The starting design is a 64-residue minibinder set against a viral transglycosylase SLT domain-containing protein.

Target: MLKKICITLLLAVSSVSVNAAPSSLELNDDQLYVVNRAYELGQNMDYGMTFAAIALTESEAGENLVNNVSGDYGVFQNNLKYTVRGLEKKLGYKMTAKQVRDLKKGLIENMELSASMTEMNLKYWQEVHGKKSWSKIVASYNAGFNYRGTDGQTYLAKVKANMRKLQNCDCIEQ

Starting binder: MRELKKKIIPLLKQSLKDVKTGNSPIFYANPAFSRRKRGGKVSDELEPIINILKLAIEAFEKAL

Here is the predicted structure of the unmutated complex.
């Protein structure tokens, strides 16, 4: 009887500690949709939390979809030129100017397309670095082969911090 | 590699179906238009997205 009571009390305390973790991350309804959808889409390659964190890092979970300076578009900030190159290699022919404009619009407006291009990109870096080299893979999503440089390492740190914030805010459905 | 392409192709085909039937959220570049707000005629605004989803499906299918 005494051991059952102690075990029950310990489990209750554990539940309180899970609830009590303070989180500074406050997402609106649209951002909550985006991080949960990014999690679901990332499960294609077992990168659910990675996709959610990249979406938060790149676009503020859909709040900032357009970077015309860098040519990055959508929830995952897909680079237009690199995405065109990747698609042309698969197609076996060059895309027209209209098809490139349609791609830009699709990357901005369709998460499933943007996520598919992100998966194609991350799978390339998995091949380059090996599947277990998560940090190099994520840094390369931003900086390519220059992943060791300041930009790649700063990006990696932001993604790691956003993963911790997402874990702490209880924002992702189990 | 073939496993990845198999997972992407069904995803893009489902997205194409959802866009055509009005069951997909659409994000606009203009912050005044959320995924729940759309301007203009749906078919005219969606045609570029439909076209590029079809092209992406073609690209991944050719790589099989």
């Amino acid at each position: 009887m005494l051991k059952k009571i102690c075990i029950t009390l310990l489990l209750a305390v554990s539940s309180v500690s899970v609830n009590a973790a303070p989180s500074s991350l406050e997402l609106n309804d649209d951002q909550l949709y985006v991080v949960n959808r990014a999690y679901e889409l990332g499960q294609n390659m077992d990168y659910g939390m990675t996709f959610a964190a990249i979406a938060l890092t790149e676009s503020e979970a859909g709040e900032n979809l357009v970077n015309n300076v860098s040519g990055d578009y959508g929830v995952f900030q897909n680079n237009l030129k690199y995405t065109v190159r990747g698609l042309e290699k698969k197609l076996g022919y060059k895309m027209t100017a209209k098809q490139v404009r349609d791609l830009k619009k699709g990357l901005i407006e369709n998460m499933e397309l943007s996520a598919s291009m992100t998966e194609m990109n991350l799978k390339y870096w998995q091949e380059v670095h090996g599947k277990k080299s998560w940090s190099k893979i994520v840094a390369s999503y931003n900086a390519g082969f220059n992943y060791r440089g300041t930009d790649g390492q700063t990006y990696l740190a932001k993604v790691k911090a956003n993963m911790r914030k997402l874990q702490n805010c209880d924002c992702i459905e189990q | 590699m073939r496993e990845l392409k198999k997972k992407i192709i069904p995803l893009l085909k489902q997205s194409l179906k959802d866009v055509k039937t009005g069951n997909s959220p659409i994000f606009y570049a203009n912050p005044a238009f959320s995924r729940r707000k759309r301007g203009g005629k749906v078919s005219d605004e969606l045609e570029p997205i439909i076209n590029i989803l079809k092209l992406a499906i073609e690209a991944f299918e050719k790589a099989l």

The binder lays its first and third helices against a largely helical face of the target. Helix 1 runs past the target's L41, N44, E112 and E119, while helix 3 covers L91, L103, L113 and M120. Helix 2 reaches a neighbouring patch around the target's Y33 and L65. All structures and binding effects here are computed, and none has been measured.

## Mutant 1: K5Q and F27R

With K5Q in helix 1 and F27R in helix 2, predicted affinity is essentially unchanged. F27 lies against the target's Y33, V34, L65 and M111 and shares a backbone hydrogen bond with E109. Arginine trades these for a salt bridge to the target's D30, which may compensate. Q5 only grazes the target's K90. The starting design remains the current lead.

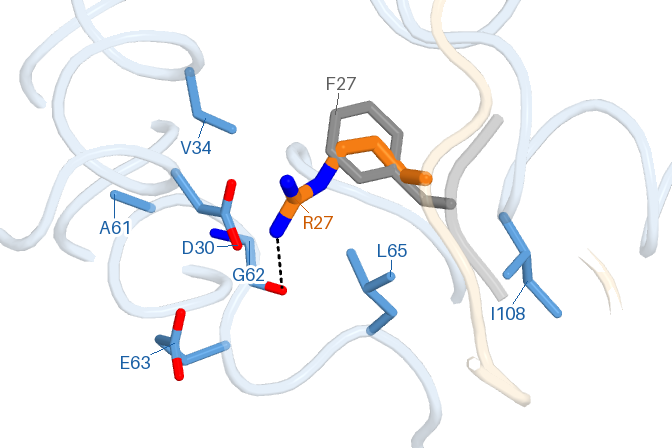
F27R, with the old side chain gray, the new one orange, and target residues including D30, V34 and L65 blue. In every panel, a dashed line is a polar contact in that particular model; some don't hold up in repeat predictions, and the text doesn't count them.

## Mutant 2: L53M and L55G

Predicted affinity falls sharply when helix 3 takes L53M and L55G, and no reliable pose emerges. L53 normally meets the target's N110 and L113, and L55 its L91, M95 and Q99. Glycine removes a hydrophobic side chain and tends to destabilize helices, making it the likelier cause, though the changes are not separated.

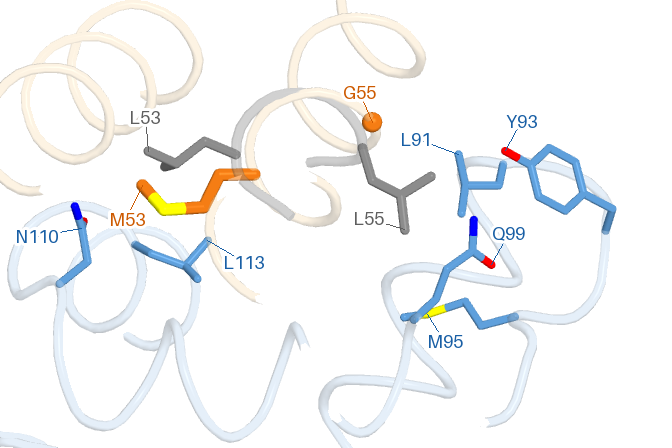
L53M and L55G, laid onto the earlier pose, near target L91, M95, N110 and L113.

## Mutant 3: I52D and A59D

Introducing I52D and A59D into helix 3 brings a large fall in predicted affinity. The binder cannot be placed with confidence. In the current lead, I52 rests on the target's D102, L103 and L113, and A59 on its L91. Carboxylates would be costly to bury against these leucines, and D52 could also repel the target's D102.

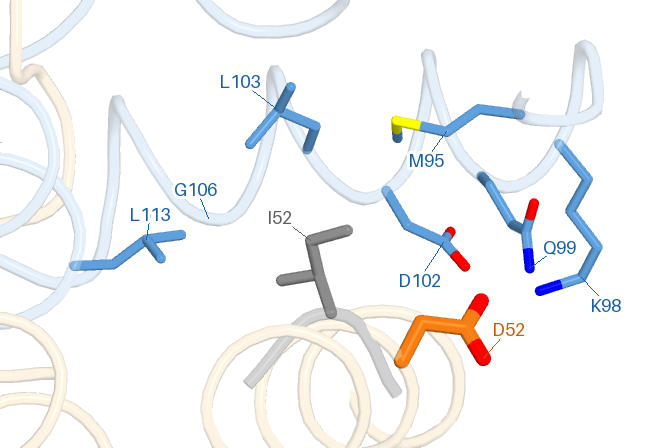
I52D, laid onto the earlier pose, among target D102, L103 and L113.

## Mutant 4: Y28K and R35K

Y28K and R35K, both in helix 2, leave predicted affinity about level. Y28 only skims the target's L65, I108 and E109, and the lysine settles against E109. R35 brushes the target's D30, whereas K35 finds no lasting partner. Both positions look peripheral, and neither change is kept.

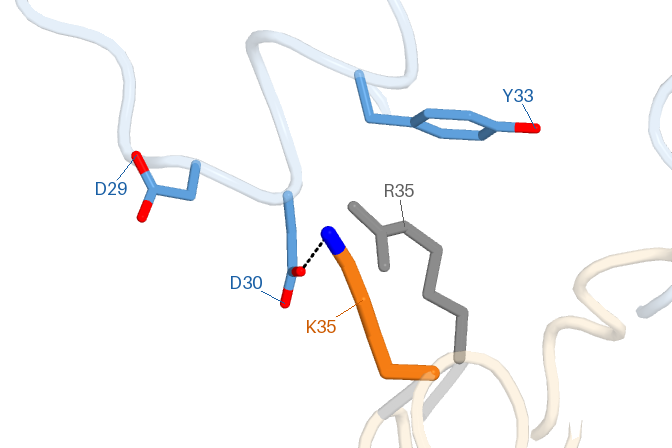
R35K beside target D29, D30 and Y33.

## Mutant 5: A56K

The single helix 3 change A56K makes predicted affinity fall steeply. Alanine hardly touches the target's L113, but it faces a mostly hydrophobic surface that includes L87, M117 and M120. The mutant has no dependable pose, so I infer that a long, charged side chain cannot be accommodated there. A residue can matter even when it makes little contact.

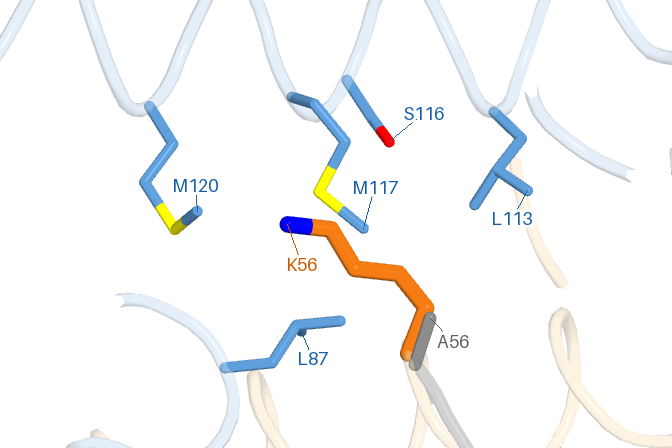
A56K with target L87, L113, M117 and M120.

## Mutant 6: S15P and I52L

For S15P in helix 1 with I52L in helix 3, predicted affinity falls a long way. The binding pose becomes uncertain. S15 hydrogen-bonds to the target's N110 and leans on E112; proline lacks the hydroxyl and can kink the helix. Leucine keeps position 52 hydrophobic but alters its shape, so either change could contribute.

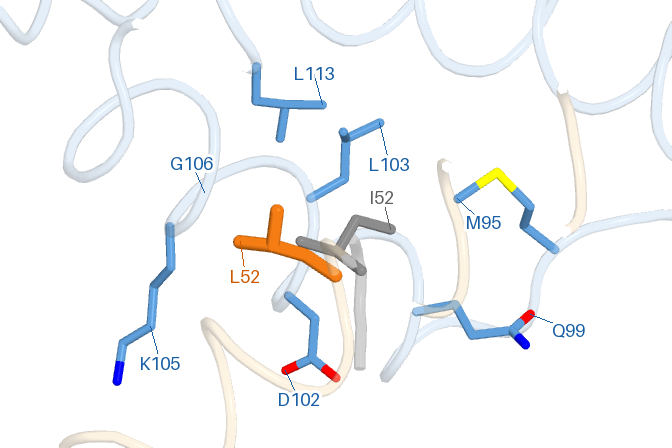
I52L near target D102, L103 and L113.

## Mutant 7: I52V and K62R

Predicted affinity holds steady with I52V and K62R in helix 3. Valine, beta-branched like isoleucine, still reaches the target's D102, L103 and L113. Arginine preserves the lysine's packing on target L91 and its hydrogen bond to that backbone. These conservative changes reproduce the old contacts, and the current lead stays.

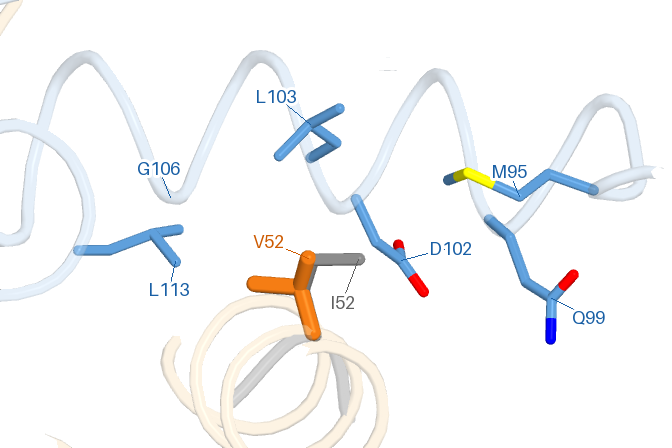
I52V against target D102, L103 and L113.

## Mutant 8: P31R

P31R in helix 2 makes no appreciable difference to predicted affinity. Neither side chain engages the target consistently. The binder's S15 gains a hydrogen bond to target E112, while I26 and F27 give up some of their hold on the target. The change is set aside.

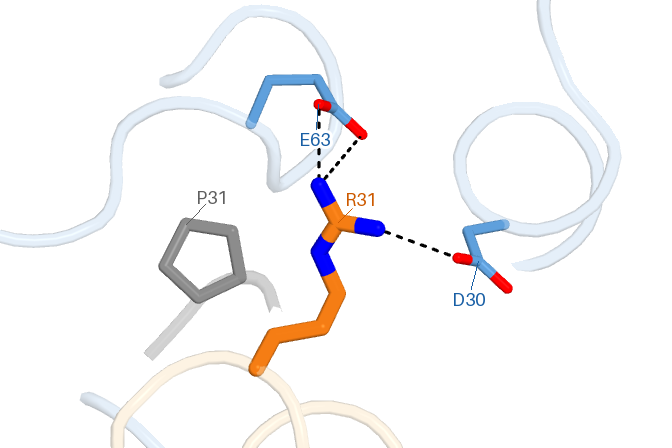
P31R near target D30 and E63, with the old binder laid onto the new pose.

## Mutant 9: L4D

After L4D, early in helix 1, predicted affinity stays much the same. Leucine lies along the target's E119 and K123; aspartate loses the first but forms a salt bridge with the second. This charged edge seems to accept either packing or an ion pair. The starting design is still the current lead.

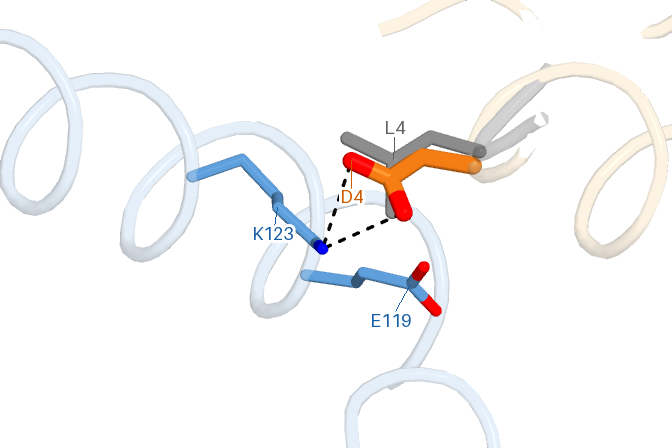
L4D beside target E119 and K123.

## Mutant 10: I49M and L53R

Combining I49M and L53R in helix 3 causes a heavy fall in predicted affinity. No convincing pose remains. I49 ordinarily contacts the target's E109 and N110, next to where L53 covers N110 and L113. Burying arginine there is a plausible penalty, but methionine at 49 may also fit poorly.

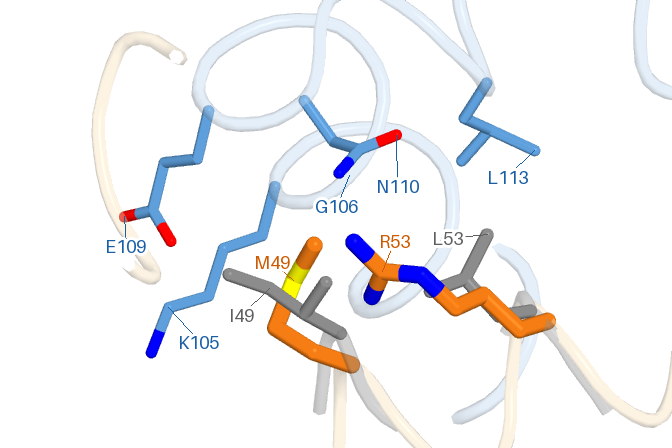
I49M and L53R near target E109, N110 and L113.

## Mutant 11: K5I

With K5I in helix 1, predicted affinity rises. Lysine has no stable contact, whereas isoleucine sits on the target's M120. The binder's M1 also picks up target M120 and K123, and L4 reaches N44, although L12 leaves L113. Since glutamine, in mutant 1, made no such contact, hydrophobic coverage of the methionine is the likely explanation. This mutant becomes the current lead.

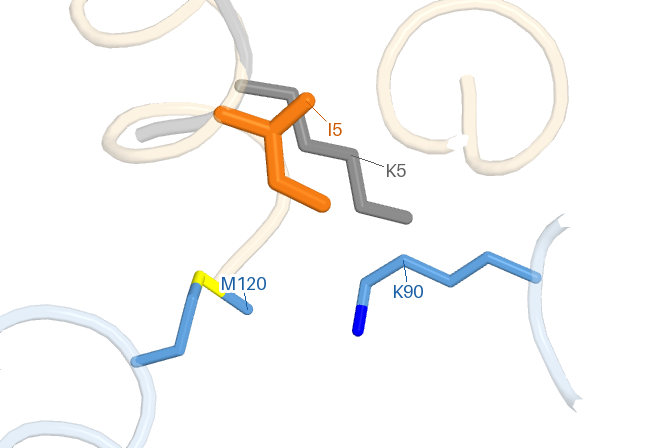
K5I with target K90 and M120.

## Mutant 12: L12T

Adding L12T to helix 1 of the current lead makes predicted affinity fall markedly. Leucine lies against the target's E112, while the shorter, more polar threonine makes no sustained contact. The binder's L11 also loses target L41, and L4 loses N44, suggesting that L12 helps seat the whole helix.

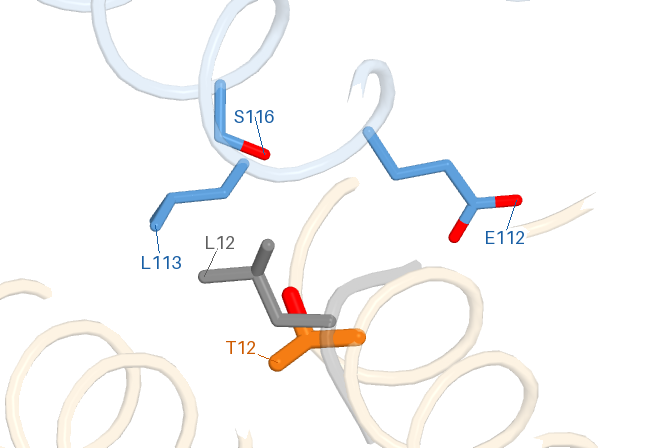
L12T near target E112, L113 and S116.

## Mutant 13: F60D

Predicted affinity falls drastically with F60D in helix 3. The phenyl ring spans the target's K90, M117 and M120; aspartate just brushes K90 and abandons both methionines. The binder's M1, L4 and K7 lose contacts too. A nearby positive charge apparently cannot make up for the missing hydrophobic surface.

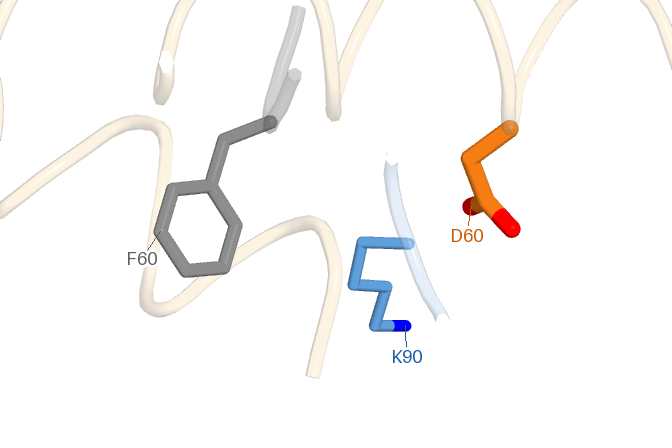
F60D beside target K90, with the old binder laid onto the new pose.

## Mutant 14: P31R

On the K5I background, P31R again leaves predicted affinity roughly where it was. Arginine, like proline, finds no regular partner, and the binder's M1 and I26 slip from target E127 and E109, respectively. The current lead keeps its proline.

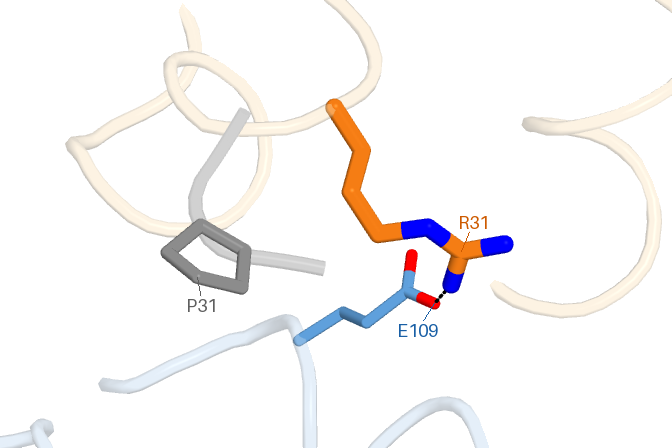
P31R near target E109, with the old binder laid onto the new pose.

## Mutant 15: P31R and S34V

When P31R is paired with S34V in helix 2, predicted affinity rises. Neither original residue holds the target, but V34 now nestles against its L65 and E109, and R31 forms a salt bridge with E109. The helix's other contacts shift: I26 moves to target R37, while A29 and N30 replace P25 on target Y33.

Because P31R alone is neutral, valine may seat the helix so that arginine can reach its partner. S34V is never tried alone, so it could act independently or need R31. Both changes join K5I in the current lead.

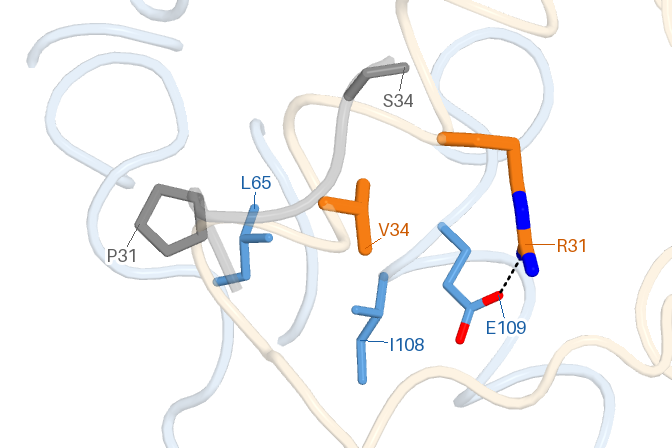
S34V and P31R near target L65, I108 and E109, with the old binder laid onto the new pose.

## Mutant 16: E47D

E47D in helix 3 makes predicted affinity fall. Neither acid has a steady target contact, so direct interactions do not explain this. The binder's I26, A29 and N30 lose their new contacts, perhaps indirectly because aspartate suits a helix less well. E47 is retained.

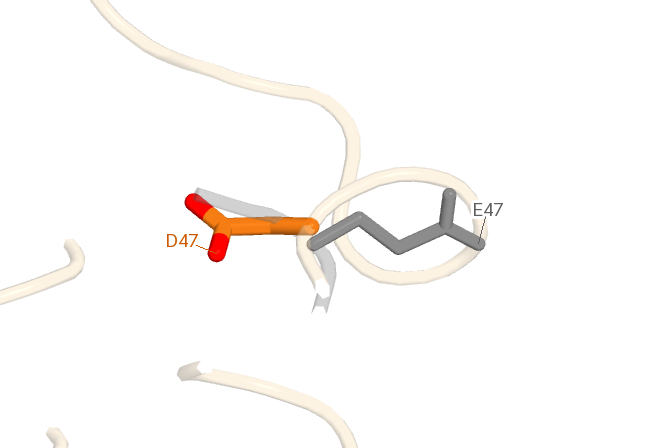
E47D, with no target residue close enough to be drawn.

## The resulting design and its target

The best design overall is mutant 15, carrying K5I, P31R and S34V. Its predicted affinity is far above that of the start, and its interface is modelled with confidence.

Final binder: MRELIKKIIPLLKQSLKDVKTGNSPIFYANRAFVRRKRGGKVSDELEPIINILKLAIEAFEKAL

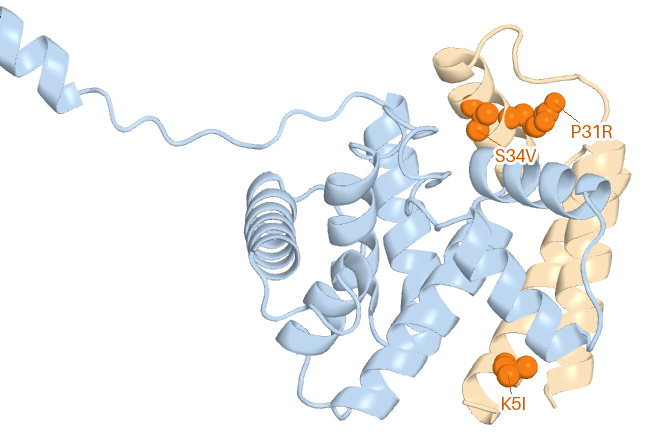
The final complex, with the target pale blue, the binder pale orange and side chains that differ from the start as orange spheres.

The predictions favor hydrophobic coverage of the target's M117 and M120 by binder F60 and I5, with L12 supporting helix 1 beside target E112. Along helix 3, they favor a small residue at 56 and isoleucine or valine at 52, over target L103 and L113. Keeping the binder's I49, L53, L55, A59 and S15 looks prudent, though each is changed only in pairs.

On helix 2, the favored combination is V34 against target L65 with R31 pairing with E109. In this design, binder F33 covers the target's Y33, V34, L65 and M111, the patch first occupied by F27, and binder R36 and K37 pair with target D30.

Charge is tolerated at the margins, as at binder positions 4 and 62. The predictions argue against placing it on the hydrophobic face of helix 3, shrinking L12 or F60, or putting glycine, proline or even an outward-facing aspartate at 55, 15 and 47, respectively, within the two main binding helices.